User: The target is an ApeI dehydratase-like domain-containing protein, with this sequence: MTDIHALKALFNAQEGPDITAIKMDEASAEITLKVSEDLAWFDGHFPDHKVLPGVVQIDWAGKLAKALFISDSRFHQLTNIKFKTMVMPGAQMQLTLNHNADKGSVSFHFSNETDSFSTGSFKFSAS

The starting binder is a 123-residue nanobody: QLQLVETGGGLVKPGGSLRLSCVVSGFTYSLYVDAWVRQAPGKELEWVSSILPEYGYTYYEDSVKGRFTISTDNAKNTLYLQMSSLKPEDTAVYYCARGISGGFDDPGAFDHWGQGTQVTVSS

Backbone model:
Amino acid sequence: MTDIHALKALFNAQEGPDITAIKMDEASAEITLKVSEDLAWFDGHFPDHKVLPGVVQIDWAGKLAKALFISDSRFHQLTNIKFKTMVMPGAQMQLTLNHNADKGSVSFHFSNETDSFSTGSFKFSAS
Amino acid sequence: QLQLVETGGGLVKPGGSLRLSCVVSGFTYSLYVDAWVRQAPGKELEWVSSILPEYGYTYYEDSVKGRFTISTDNAKNTLYLQMSSLKPEDTAVYYCARGISGGFDDPGAFDHWGQGTQVTVSS
């Protein structure tokens, strides 16, 4: 079983996802997480406009993708980035990661049962 | 207070090269996106390129792929745009910007802006 505590340790508690479950195989992972209402990313903006920034979604996906599938490679480029639905404080989501070793990429998709929040791909190369 | 200052603009012939610099000073976030955005005379702001400096992730608007390179020098707190194979259509005021809200390719997502530097590509 993948160690959820090790994955949580990738993030500062006030900046990272609240990871509650993971299901994975050799080339894919589904990570269940909650966007805590207390995250530092929600500070400093008007109270009625708080959304999880797109750059934070990319950071969460990138760190998890690297930890799970990429041991000694650099992410070189982001491609096909789309933000479809705003992620609000308190949201519960799944992060789906798919590793394509032949193309040197990991795709990500944040979603829940009814919404797609964001998608994209990391391209990587040997370090 | 975060400040961004662009330099390196100027007049260059078609096919030429130019490197823009953006020095960033003041308070910064633990995670942010830096970008170049341009505005041609009489046109809307057009996103050019973005970088997530902590990880070196880069991406580009289609018309500049292969010609422009975004990079950073964290030791100097400086963002760069290396432009090559310049075309008259690249003539614009180029702004550097930093943000954390929203997407990476929407000028409205950037919270902090420089004053811009003029790039003119003409014979």

What is the site like?

Reply: It combines helical target residues, including W41, G54, V55 and D59, with a strand carrying H76, Q77 and L78, and nearby loops. Much of it is hydrophobic. Numbering is sequential along each chain, not by an antibody scheme. Every structure and binding outcome here is computed, not measured.

User: True or false: with Y29P in CDR1, the binder no longer binds as well as the starting design.

Reply: False; it is predicted to bind about as well. Binder Y29 has no stable target contact to lose, though the proline variant cannot be placed reliably. The start remains the running best.

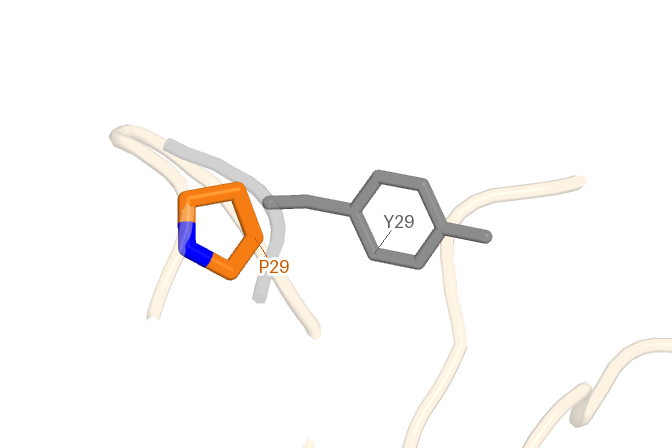
Y29P, with no target residue near enough to draw; close-ups show old side chains in gray, new ones in orange and target residues in blue. Dashes in these pictures mark polar contacts in a single prediction; the text goes by what most predictions agree on, which may be fewer bonds.

User: Is Y55T in CDR2 an upgrade for binding?

Reply: No, it's a predicted downgrade. Binder Y55 lies against target D59 and K63 and hydrogen-bonds to both. Threonine is probably too short to do that, though its placement is uncertain.

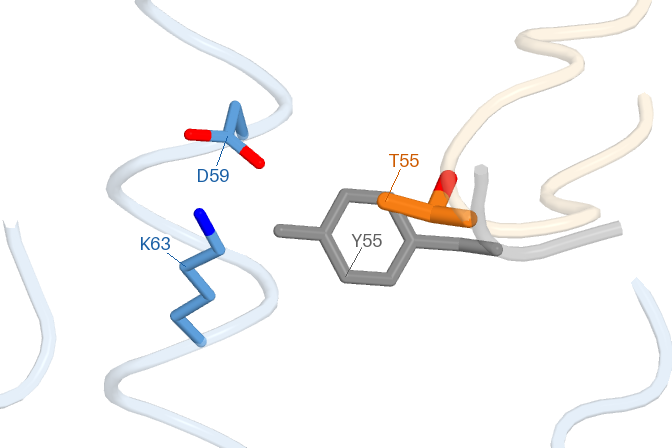
Y55T with target D59 and K63.

User: Does Y57S, also in CDR2, strengthen the binder's hold?

Reply: No, modelled binding gets weaker. Binder Y57 rests against target I58, F75, L78 and F122. The variant has no dependable pose, but small, polar serine seems a poor cover for that hydrophobic patch.

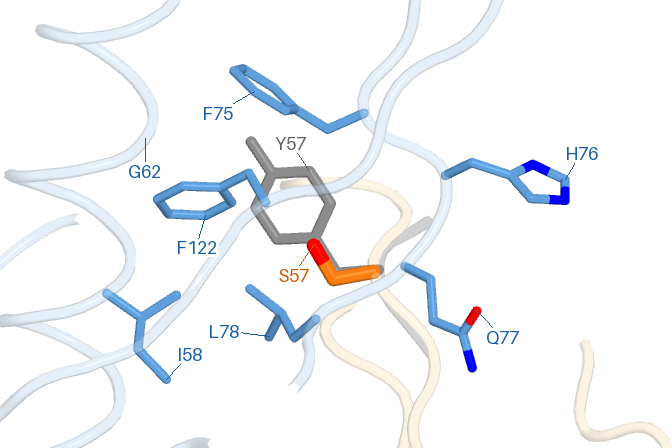
Y57S laid onto the earlier pose, with target I58, F75, L78 and F122.

User: Tell me plainly whether V33L in CDR1 helps or harms binding.

Reply: Neither, really, in the predictions. Both side chains touch target V55. Binder F104 picks up target I81 without clear benefit, so the swap is not kept.

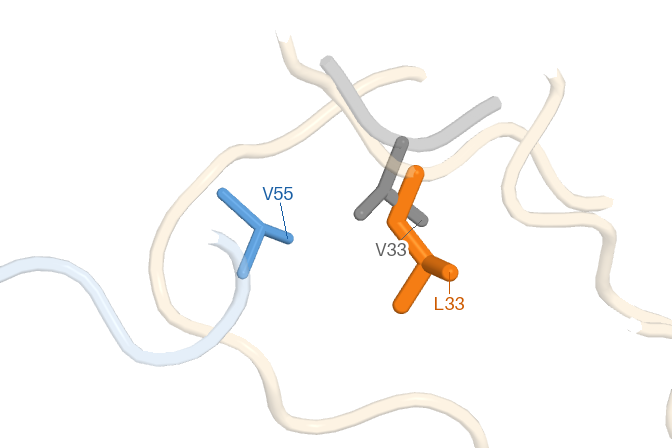
V33L with target V55.

User: True or false: with F104N in CDR3, binding falls below the running best.

Reply: True, it is expected to bind less well. Binder F104 meets target I58 and F83, greasy partners that presumably suit a phenyl ring better than a polar amide. Where asparagine would sit is unclear.

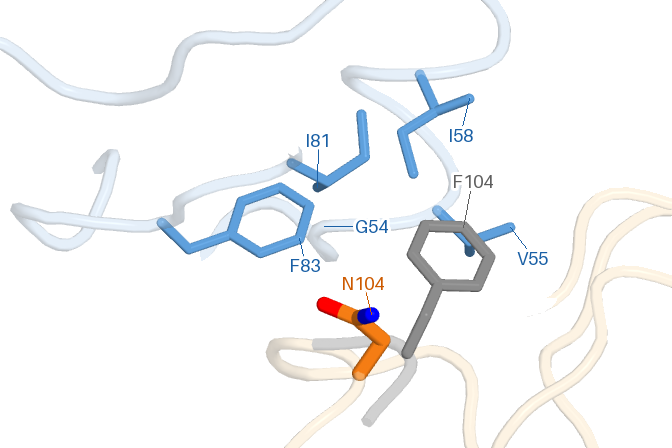
F104N with target I58, I81 and F83.

User: Is L31F in CDR1 an upgrade?

Reply: No, computed binding is worse. Binder L31 nestles among target W41, V55, V56 and D59. A bulkier ring may not fit there, but no reliable pose confirms that.

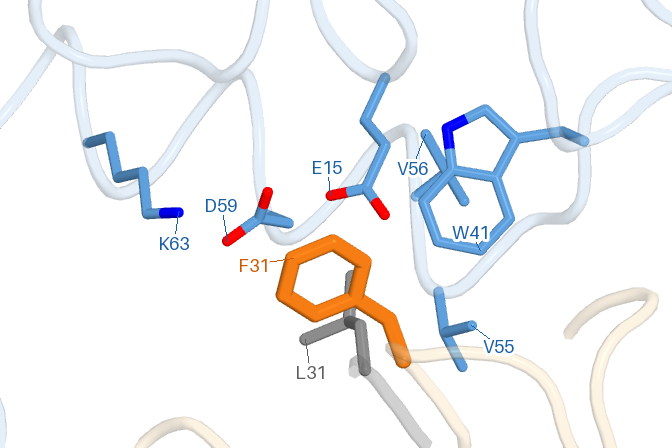
L31F with target W41, V55, V56 and D59.

User: Does S101T in CDR3 strengthen binding?

Reply: No, predicted binding stays roughly where it was. Binder S101 grazes target P53, whereas threonine leans on target F46. Binder T58 gains a backbone hydrogen bond with target H76, while binder I100 loses its packing against target V55. These changes may cancel, and serine stays.

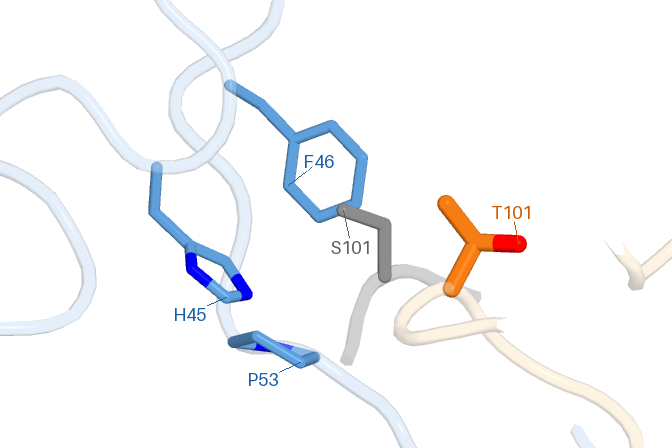
S101T with target H45, F46 and P53.

User: Tell me plainly whether Y32E in CDR1 helps or harms.

Reply: It harms predicted binding. Binder Y32 only brushes target V55, and the variant's pose is unresolved, so the contacts don't explain the loss.

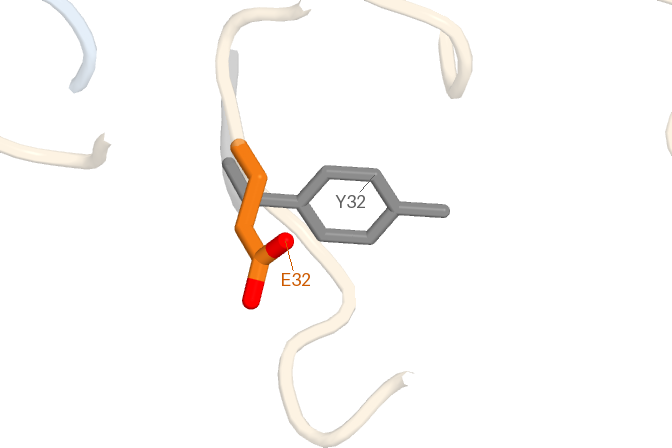
Y32E, with no target residue near enough to draw.

User: True or false: with Y57K, the binder no longer binds as well as the running best.

Reply: True, it is modelled to bind less well, and cannot be placed with confidence. Lysine replaces the ring beside target F75, L78 and F122 with a charged chain, probably costly to bury. The start is still the running best.

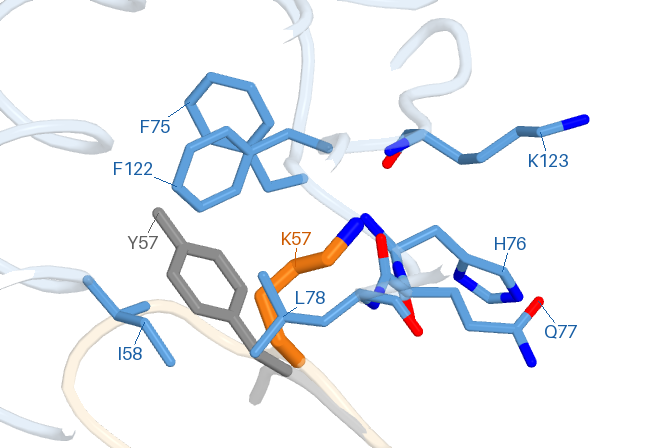
Y57K laid onto the earlier pose, with target F75, L78, F122 and K123.

User: Is Y57L an upgrade?

Reply: Yes, it's a large predicted upgrade, and becomes the running best. Leucine trades tyrosine's contacts for target H76 and Q77, and the pose shifts. Binder I100 gains a backbone hydrogen bond with target G54, binder Y55 reaches target F75, and binder E54 approaches the like-charged target D59. Binder V33 and L52 leave target V55, and binder F104 leaves target I58. The benefit may come from this reseating more than from leucine's own contacts.

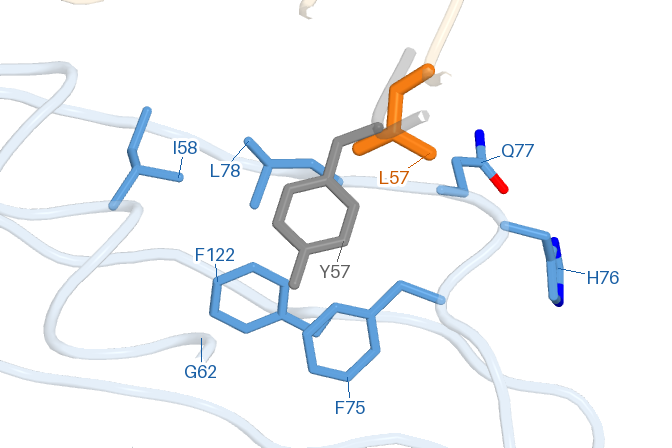
Y57L with target I58, F75, H76, Q77, L78 and F122.

User: Does adding S101G strengthen the hold?

Reply: No, computed binding gets far weaker, with no trustworthy pose. In the running best, binder S101 shares a backbone hydrogen bond with target G54. Glycine keeps those backbone atoms, so its flexibility may be what unsettles CDR3.

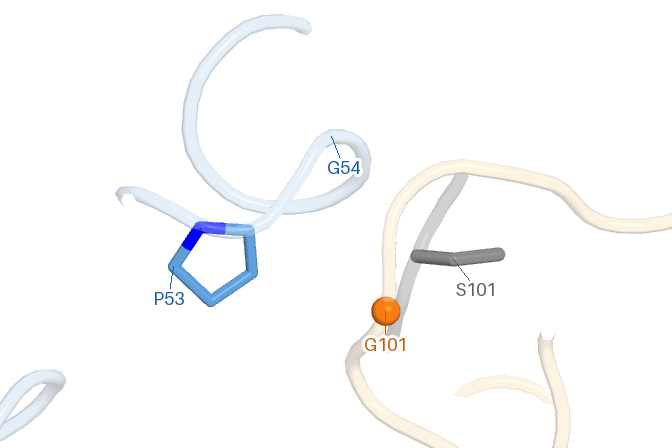
S101G with target P53 and G54.

User: Tell me plainly whether I100V, next door, helps or harms.

Reply: It harms predicted binding greatly. Binder I100 presses against target H45, P53 and V55, and its backbone bonds to those of target G54 and V55. The variant's placement is uncertain, but shorter valine may lose packing that supports those bonds.

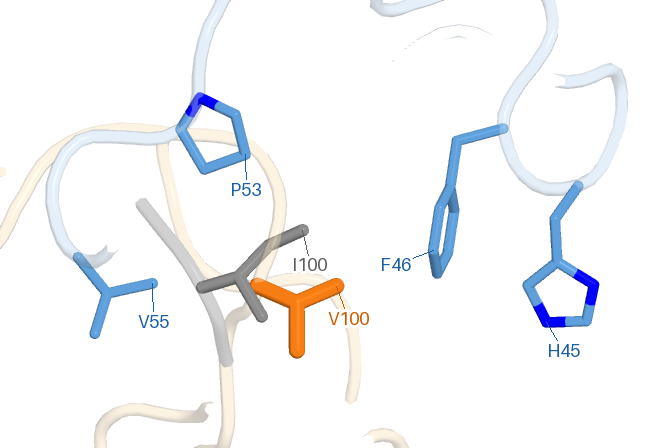
I100V with target H45, F46, P53 and V55.

User: True or false: with Y29M, binding falls below the running best.

Reply: False; it is predicted to bind better now. Binder Y29 only skims target H45, while methionine settles against target W41. Its flexible, sulfur-bearing chain plausibly suits that aromatic surface. This step carries Y29M+Y57L forward.

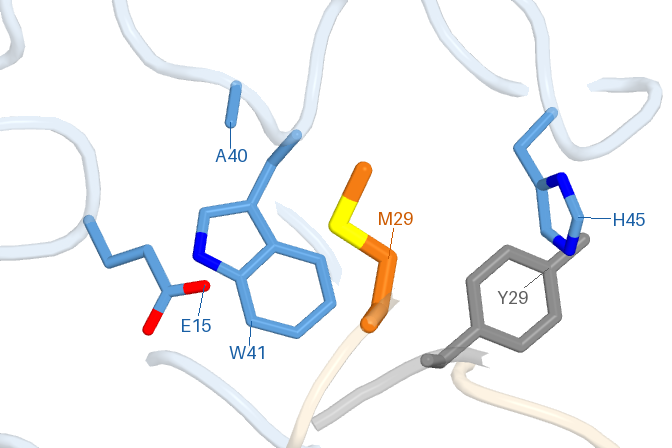
Y29M with target A40, W41 and H45.

User: Is L57F an upgrade over that?

Reply: Yes, it's an upgrade in modelled binding, and is kept. Phenylalanine retains leucine's contacts with target H76 and Q77 and adds F75, L78 and F122. Binder Y59 and the backbone of binder T58 gain hydrogen bonds to target Q77, though binder Y55 leaves target F75. The ring probably covers this patch more fully than leucine, without tyrosine's polar hydroxyl to accommodate.

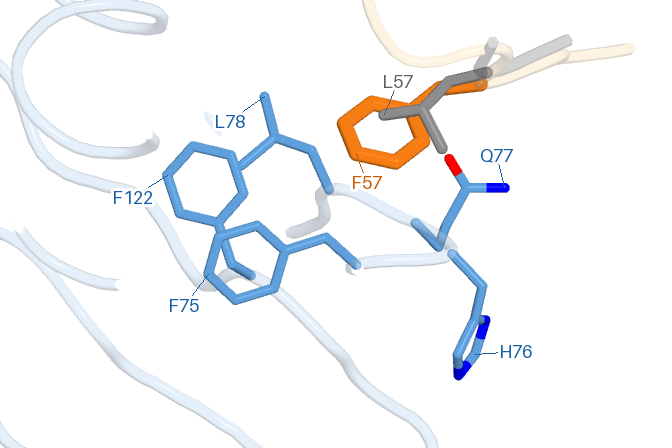
L57F with target F75, H76, Q77, L78 and F122.

User: Does M29P strengthen binding?

Reply: No, predicted binding gets far weaker. Proline touches target F46 instead of W41. Binder F104 regains target I58, but binder T58 and Y59 lose their hold on target Q77. Proline is roughly neutral in the starting design, so the cost here may reflect losing methionine's contact and disturbing the newer pose.

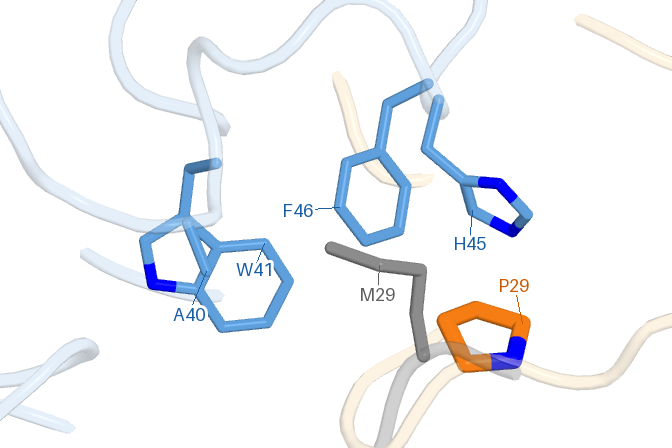
M29P with target W41, H45 and F46.

User: Tell me plainly whether E54S in CDR2 helps or harms.

Reply: Neither, really; expected binding is about the same. Serine removes the negative charge near target D59 but makes no lasting contact, suggesting that any repulsion costs little. The running best keeps E54.

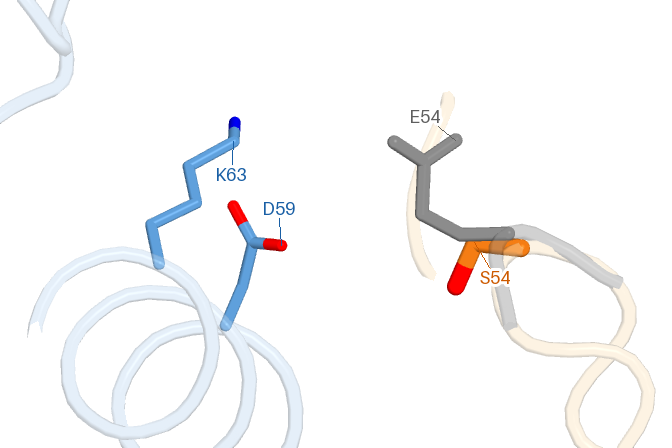
E54S with target D59 and K63.

User: Which design comes out best overall?

Reply: The one with Y29M+Y57F, reaching phenylalanine by way of leucine. It is predicted to bind far better than the start, with a confidently modelled interface.

Its sequence is: QLQLVETGGGLVKPGGSLRLSCVVSGFTMSLYVDAWVRQAPGKELEWVSSILPEYGFTYYEDSVKGRFTISTDNAKNTLYLQMSSLKPEDTAVYYCARGISGGFDDPGAFDHWGQGTQVTVSS

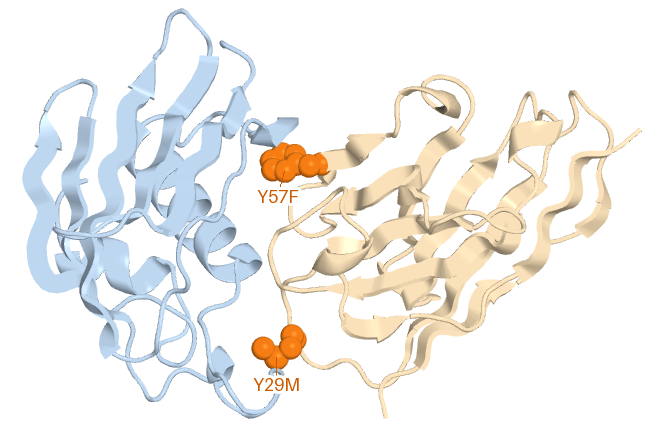
The final complex, with the target pale blue, the binder pale orange and the Y29M+Y57F side chains as orange spheres.

User: What does this target want from a binder?

Reply: The predictions favor well-fitted hydrophobic side chains supported by hydrogen bonds. In CDR1, that means M29 against target W41 and L31 among target W41, V55 and V56. In CDR2, they favor Y55 bonding to target D59 and a nonpolar residue at 57, preferably phenylalanine, over target F75 through L78 and F122. Binder T58 and Y59 bond to target Q77 alongside it. In CDR3, I100 and S101 pair with the target backbone around G54, while binder F104 covers target L78 and I81.

On the binder, they argue against serine or lysine at 57, threonine at 55, asparagine at 104, glutamate at 32 and phenylalanine at 31. In the shifted pose, valine at 100, glycine at 101 and proline in place of M29 each carry a large predicted cost.